Designing a nanobody against a MoaD/ThiS family protein

The target is a MoaD/ThiS family protein from Nitrospira, and the sequence used may be one domain of it. The binding site spans several strands and their neighbouring loops, including a glycine-rich stretch near the C-terminus.

Target sequence: MVTIELLGQLQTVDGERDVAVELTAPVSVRQVIQRQGIQLRHLLQLIREKKVLVTINKKIASDDSLVHDGDAIRLVGHDGFGGSGLGPTHS

Starting nanobody: QVQLVESGGGLVQAGGSLRLSCAASRRTSDIIRMAWFRQAPGKEREFVAKINWLSGSTTYGDSVKGRFTISRDKGKNTVYLQMDSLKPEDTAVYYCAAKIYDENNDENPIGDYWGQGTQVTVSS

The two are predicted to dock like this:
């Protein structure tokens, strides 16, 4: 069982944030996403645009990284910089 | 908690150069991206440059292309901004920003951090 957690406003098309995947042989993160079809296909473009951090077992990885049975994948959406109202003189 | 510490600002004549530095105050290997922004009096904060931490890929604002260069030293968790051919219009407070991954924050694993800024003044 491989788990995929979606964070940073990412969801499946149906609005879910957790996906479980059966894996019979190691494949790349990209292939795991592709196998989920329409539910996750939109994420492939966001990954190409550098808008998604890929982690495996809490360590930074990439869409080319190999996934093994039992791995926990997190896909974390991120965009521009926040917190801009806390300039140099603000507590 | 991560703090960004900027240095290298100051007063310089037009046509001159300055190099800004920004170091993360805590050692971390989980920097995703660092960037420079600037804000002149009475104006909105403006994007200057960014660098993706692992790949080294860079992007520049149109007003600084060809004159400014962003770089990083991964071993020191430090980003640099080399500013050449400076103009009075470059006068601003320059802010460092970083996106940093925290593997121990399950709910919000990517944090945005801002430095306090460093003044750059370009005299004619």
């Amino acid at each position: 069982m491989v788990t995929i957690e979606l964070l940073g406003q990412l969801q499946t098309v149906d609005g879910e944030r957790d996906v479980a995947v059966e894996l019979t042989a190691p494949v790349s993160v990209r292939q795991v996403i592709q196998r989920q079809g329409i539910q996750l296909r939109h994420l492939l473009q966001l990954i190409r645009e550098k808008k998604v951090l890929v982690t495996i077992n809490k360590k930074i990885a990439s869409d080319d990284s190999l996934v093994h049975d039992g791995d926990a994948i997190r896909l974390v959406g991120h965009d521009g910089f926040g917190g801009s109202g806390l300039g140099p003189t603000h507590s | 908690q991560v703090q960004l510490v900027e240095s290298g600002g100051g007063l310089v004549q037009a046509g001159g150069s300055l190099r800004l530095s920004c170091a993360a105050s805590r050692r971390t290997s989980d920097i995703i991206r660092m960037a420079w922004f600037r804000q002149a009096p009475g104006k909105e904060r403006e994007f200057v440059a960014k660098i993706n931490w692992l790949s080294g890929s860079t992007t520049y604002g149109d007003s600084v292309k060809g004159r400014f260069t962003i770089s990083r030293d991964k071993g020191k968790n430090t980003v640099y901004l080399q500013m050449d051919s400076l103009k009075p219009e470059d006068t601003a407070v320059y802010y460092c920003a970083a996106k940093i991954y925290d593997e121990n924050n399950d709910e919000n694993p990517i944090g945005d951090y801002w430095g306090q800024g460093t003044q750059v003044t370009v005299s004619s």

Numbering is sequential along each chain and follows no antibody scheme. All structures and binding effects here are computed, and would need experiments to confirm them.

At the start, the binder's A35, F37, A97, K99, D112 and W114 surround target F81. Its I32, Y101, P109 and I110 cover a largely hydrophobic surface that includes target L7, L53, I60 and V76. Each mutant is made from the best design so far, called the parent sequence, and compared with it.

For D30S/K99R/E103S, predicted binding deteriorates relative to the parent sequence. In the parent, CDR1 residue D30 rests against target I60. In CDR3, K99 lies against target H78 and F81 and hydrogen-bonds to the backbone of D79 and G80, while E103 forms a salt bridge with target K59. The mutant cannot be placed reliably, so its contacts are unknown and no single replacement can be blamed. None is kept.

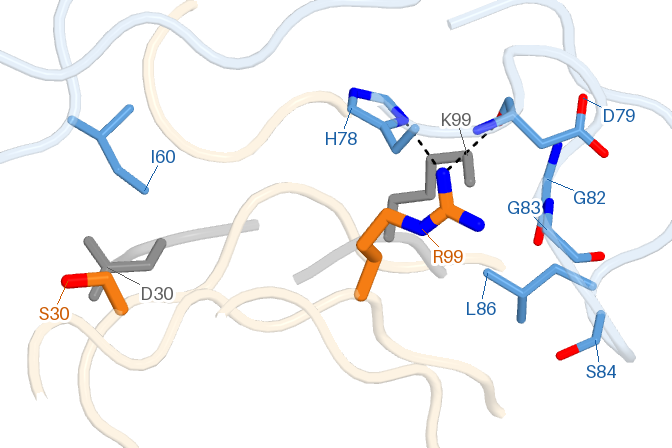
K99R and D30S with target I60, H78 and D79, showing old side chains in gray, new ones in orange and target residues in blue. Throughout, dashed lines are the polar contacts of just the one model drawn; a bond that most other predictions lack is treated as absent in the text.

Predicted affinity for the K99L mutant stays about the same. Leucine lies against target H78, G80 and F81 but cannot make lysine's side-chain hydrogen bonds, and binder D112 also loses its bond to the backbone of target G82. Nonpolar contact may make up for these losses, which suggests that a positive charge is dispensable here. The parent keeps K99.

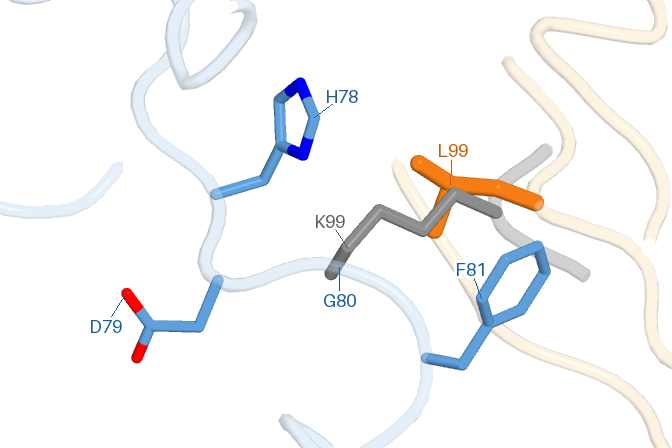
K99L with target H78, D79, G80 and F81.

Upon R33T, in CDR1, the complex is predicted to form more readily. The long arginine only grazes target K50, H78, D79 and F81, whereas threonine settles against F81. A shorter side chain without a positive charge plausibly fits better beside this aromatic ring and the nearby target lysine. This mutant becomes the parent sequence.

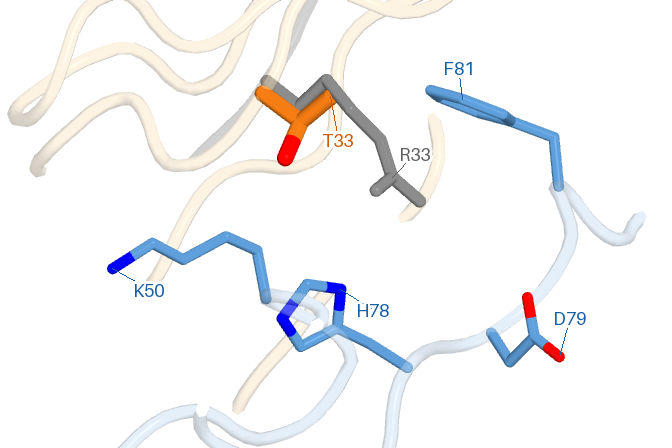
R33T with target K50, H78, D79 and F81.

With K99R alone, the binder is expected to bind less tightly. Arginine retains lysine's contact with target H78 and F81 and adds a hydrogen bond to H78, so the contacts do not explain the decline. Since leucine was tolerated, the broad guanidinium group may be harder to accommodate or to strip of water. K99 stays.

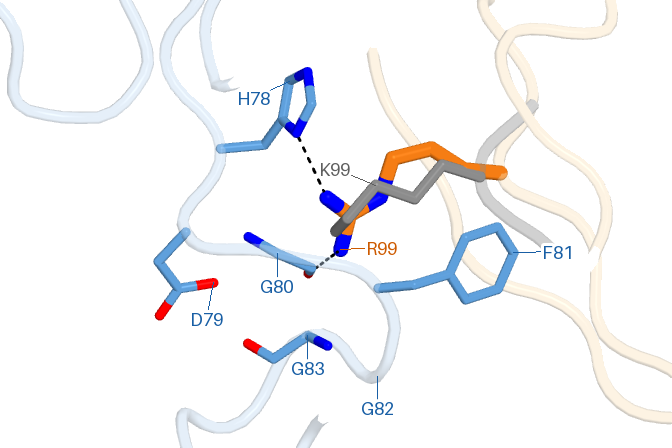
K99R with target H78, G80 and F81.

The modelled effect of P109L, in CDR3, is to leave binding comparable to that of the parent sequence. Proline sits against target L7 and V76, while leucine only brushes these two and R74. The salt bridge from binder D106 to target K58 also disappears. The larger hydrophobic side chain brings no closer fit, and P109 remains.

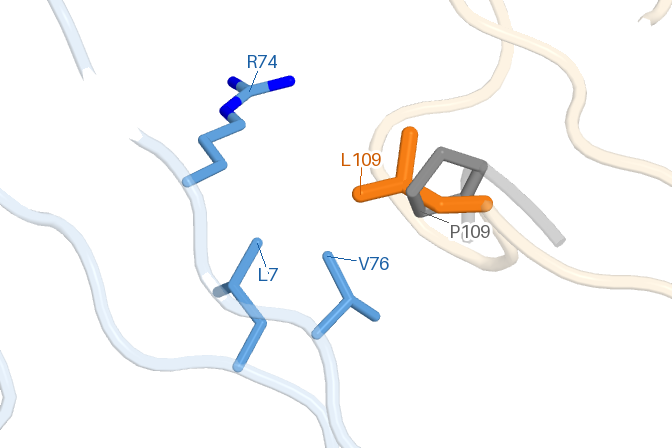
P109L with target L7, R74 and V76.

With I32V/T33E/S57E, predicted binding comes out stronger, and the pose shifts. In CDR1, valine keeps isoleucine's contact with target L53, and E33 stays against target F81 while adding a hydrogen bond to its backbone. In CDR2, S57 had no lasting contact, and E57 just reaches target K50, a complementary charge.

The shift brings the binder's own K50 against target F81, with a hydrogen bond to its backbone, and moves binder K99 from target H78 to G80. Binder Y101 loses its bond to the backbone of target K58, and binder E103 its salt bridge with target K59. A better grip around F81 may outweigh these losses, but this comparison cannot divide the credit. All three replacements are carried forward.

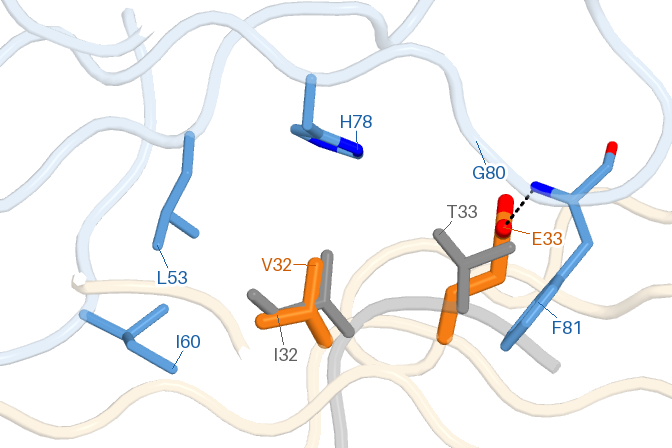
I32V and T33E with target L53, I60, H78, G80 and F81.

For L54V, in CDR2, computed binding persists essentially unchanged. Leucine lightly touches target A61 and S62, and valine is just as loosely in contact with target I60. This position seems to lie at the rim, where shortening a hydrophobic side chain matters little. The parent keeps L54.

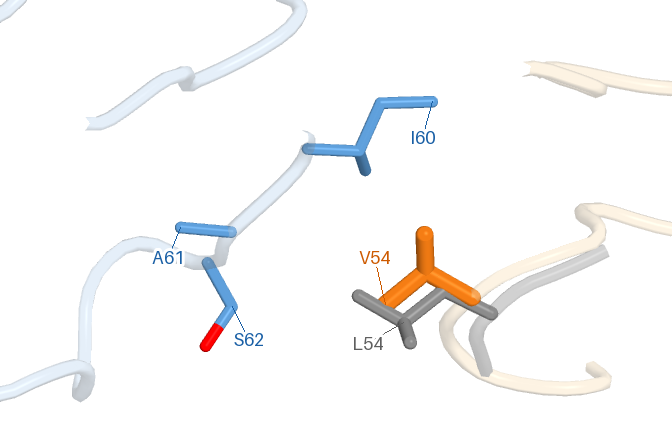
L54V with target I60, A61 and S62.

Predicted affinity for the S29R mutant holds about level. Neither serine nor arginine at this CDR1 position makes a lasting contact with the target, so the added charge apparently finds no partner. S29 is retained.

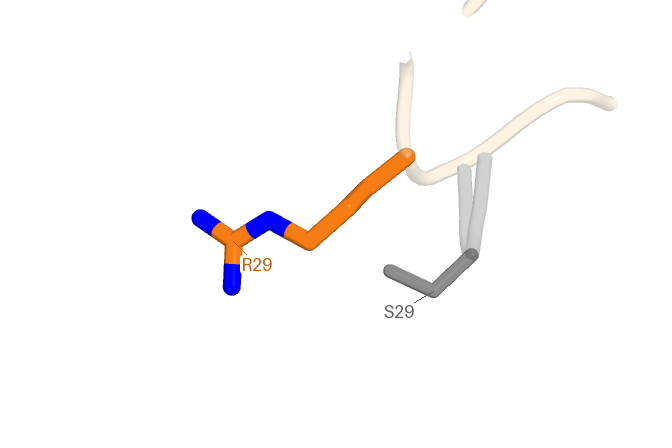
S29R, with no target residue close enough to be drawn.

Upon E103P, the modelled complex forms more readily. The CDR3 glutamate, no longer paired with target K59, simply lies against target K58. Proline keeps that contact, and the backbone at this position now hydrogen-bonds to target R74. The likely benefit is a loop shape that presents the main chain to the arginine. This mutant is the new parent sequence.

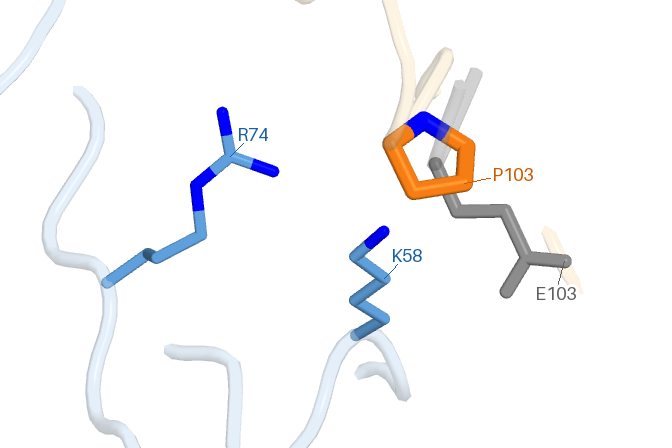
E103P with target K58 and R74.

With V32I, which restores the original CDR1 residue, the binder is expected to bind less tightly. Both side chains contact target L53, but with isoleucine the backbone bond from binder P103 to target R74 is lost. Binder D106 also moves out of its like-charge pairing with target E5, evidently without enough benefit to compensate. One extra carbon may be enough to alter how CDR3 sits. Valine is thus favored in this setting, and it stays.

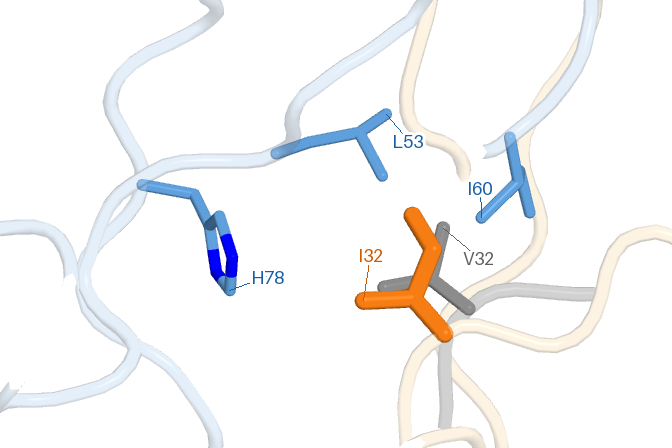
V32I with target L53, I60 and H78.

P103N has little effect on predicted binding. Asparagine preserves both the contact with target K58 and the backbone bond to target R74, and adds a side-chain bond to R74, while binder Y101 loses contact with target I60. Proline's rigid ring is therefore not essential, and the backbone bond the two residues share is probably what matters. The parent keeps P103.

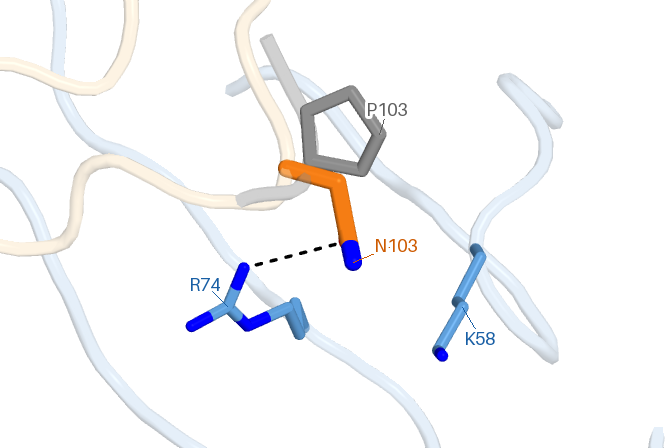
P103N with target K58 and R74.

With I31L, computed binding comes out about equal to that of the parent sequence. Both isomers only skim target I60 from CDR1, so moving the branch point has little fit to gain or lose. I31 remains.

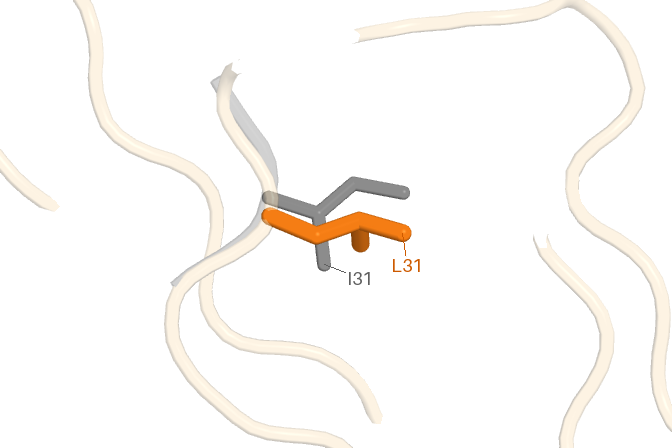
I31L, with no target residue near enough to appear.

For K50W/A97G/A98Y, predicted binding is again about unchanged. In CDR2, binder K50 gives up its packing and backbone hydrogen bond with target F81, and the tryptophan lies against target K50 instead. At the base of CDR3, glycine barely reaches F81 where A97 sat against it, and position 98 only grazes that ring as either alanine or tyrosine. Framework residue W114 gains contact with F81. Gains and losses may cancel, although their separate sizes are unknown. None of the three is kept.

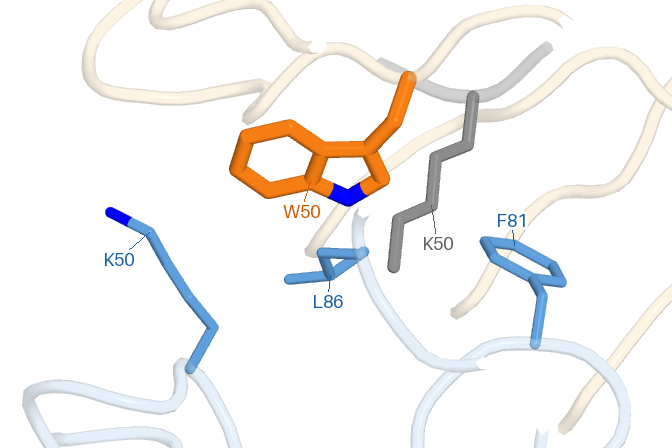
K50W with target K50, F81 and L86.

Predicted affinity for the D106K mutant goes up. The CDR3 aspartate forms a salt bridge with target R74 but sits close to the negative target E5. Lysine reverses this arrangement, pairing with E5 and lying near the positive R74. Since each has one attraction and one repulsion, the gain probably comes from lysine's longer chain, which also packs against target E5, L7 and R74. This mutant becomes the parent sequence.

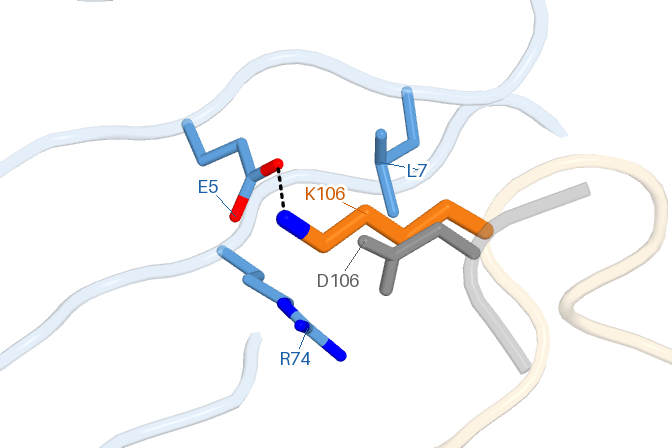
D106K with target E5, L7 and R74.

Upon Y101V/K106N/I110R, all in CDR3, the complex is predicted to form far less readily. In the parent, Y101 covers target L53, T55 and I60 and hydrogen-bonds to R74, K106 pairs with target E5, and I110 fits against target L53, V76 and H78. No dependable pose emerges for the mutant. Shrinking the aromatic residue, removing the salt bridge and putting a charge on a hydrophobic surface could each do harm, and their effects cannot be separated. All are discarded.

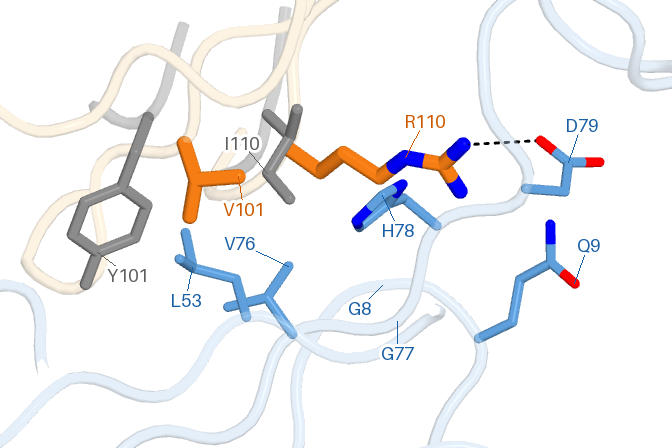
I110R and Y101V with target L53, V76 and H78.

With Y101K alone, the binder is expected to bind far less tightly, and its position on the target is again uncertain. Lysine lacks the flat ring that covers target L53, T55 and I60, and it would bring a positive charge near target R74 and K58. Together with the previous mutant, this suggests that the tyrosine anchors the interface. Y101 is retained.

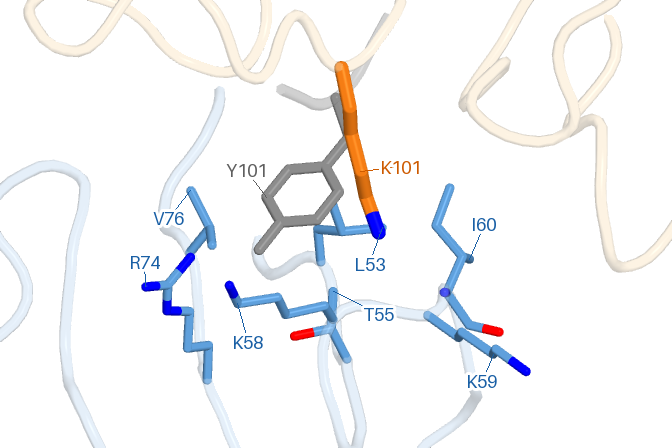
Y101K laid onto the parent's pose, with target L53, T55, K58, I60 and R74.

The best design overall carries I32V/R33E/S57E/E103P/D106K relative to the start. Its predicted binding is far better, and its interface is modelled with confidence.

Final nanobody: QVQLVESGGGLVQAGGSLRLSCAASRRTSDIVEMAWFRQAPGKEREFVAKINWLSGETTYGDSVKGRFTISRDKGKNTVYLQMDSLKPEDTAVYYCAAKIYDPNNKENPIGDYWGQGTQVTVSS

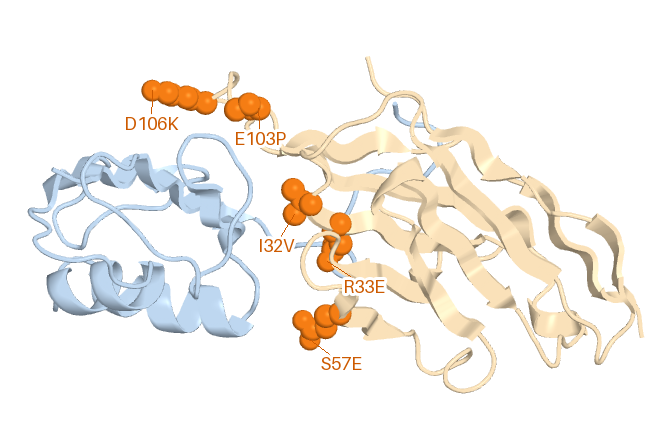
The whole final complex, with the target in pale blue, the binder in pale orange and side chains that differ from the start as orange spheres.

The predictions favor a binder that holds two regions of this target. One is the hydrophobic surface around target L7, L53, I60 and V76. It is best served by tyrosine at binder position 101, which also bonds to target R74, with valine at 32 and the nonpolar P109 and I110 alongside. The other is target F81, enclosed by binder A35, F37, A97 and K99, with binder E33 and K50 bonding to its backbone.

Around these regions, the predictions favor proline or asparagine at binder position 103 to present the backbone to target R74, and lysine at 106 to pack near target L7 and pair with E5. Binder E57 forms a salt bridge with target K50, though its separate worth is untested. The replacements tried at 29, 31 and 54 make little difference. The models argue against arginine at 33 or 99, isoleucine at 32 in the final pose and, most strongly, replacing Y101 with lysine.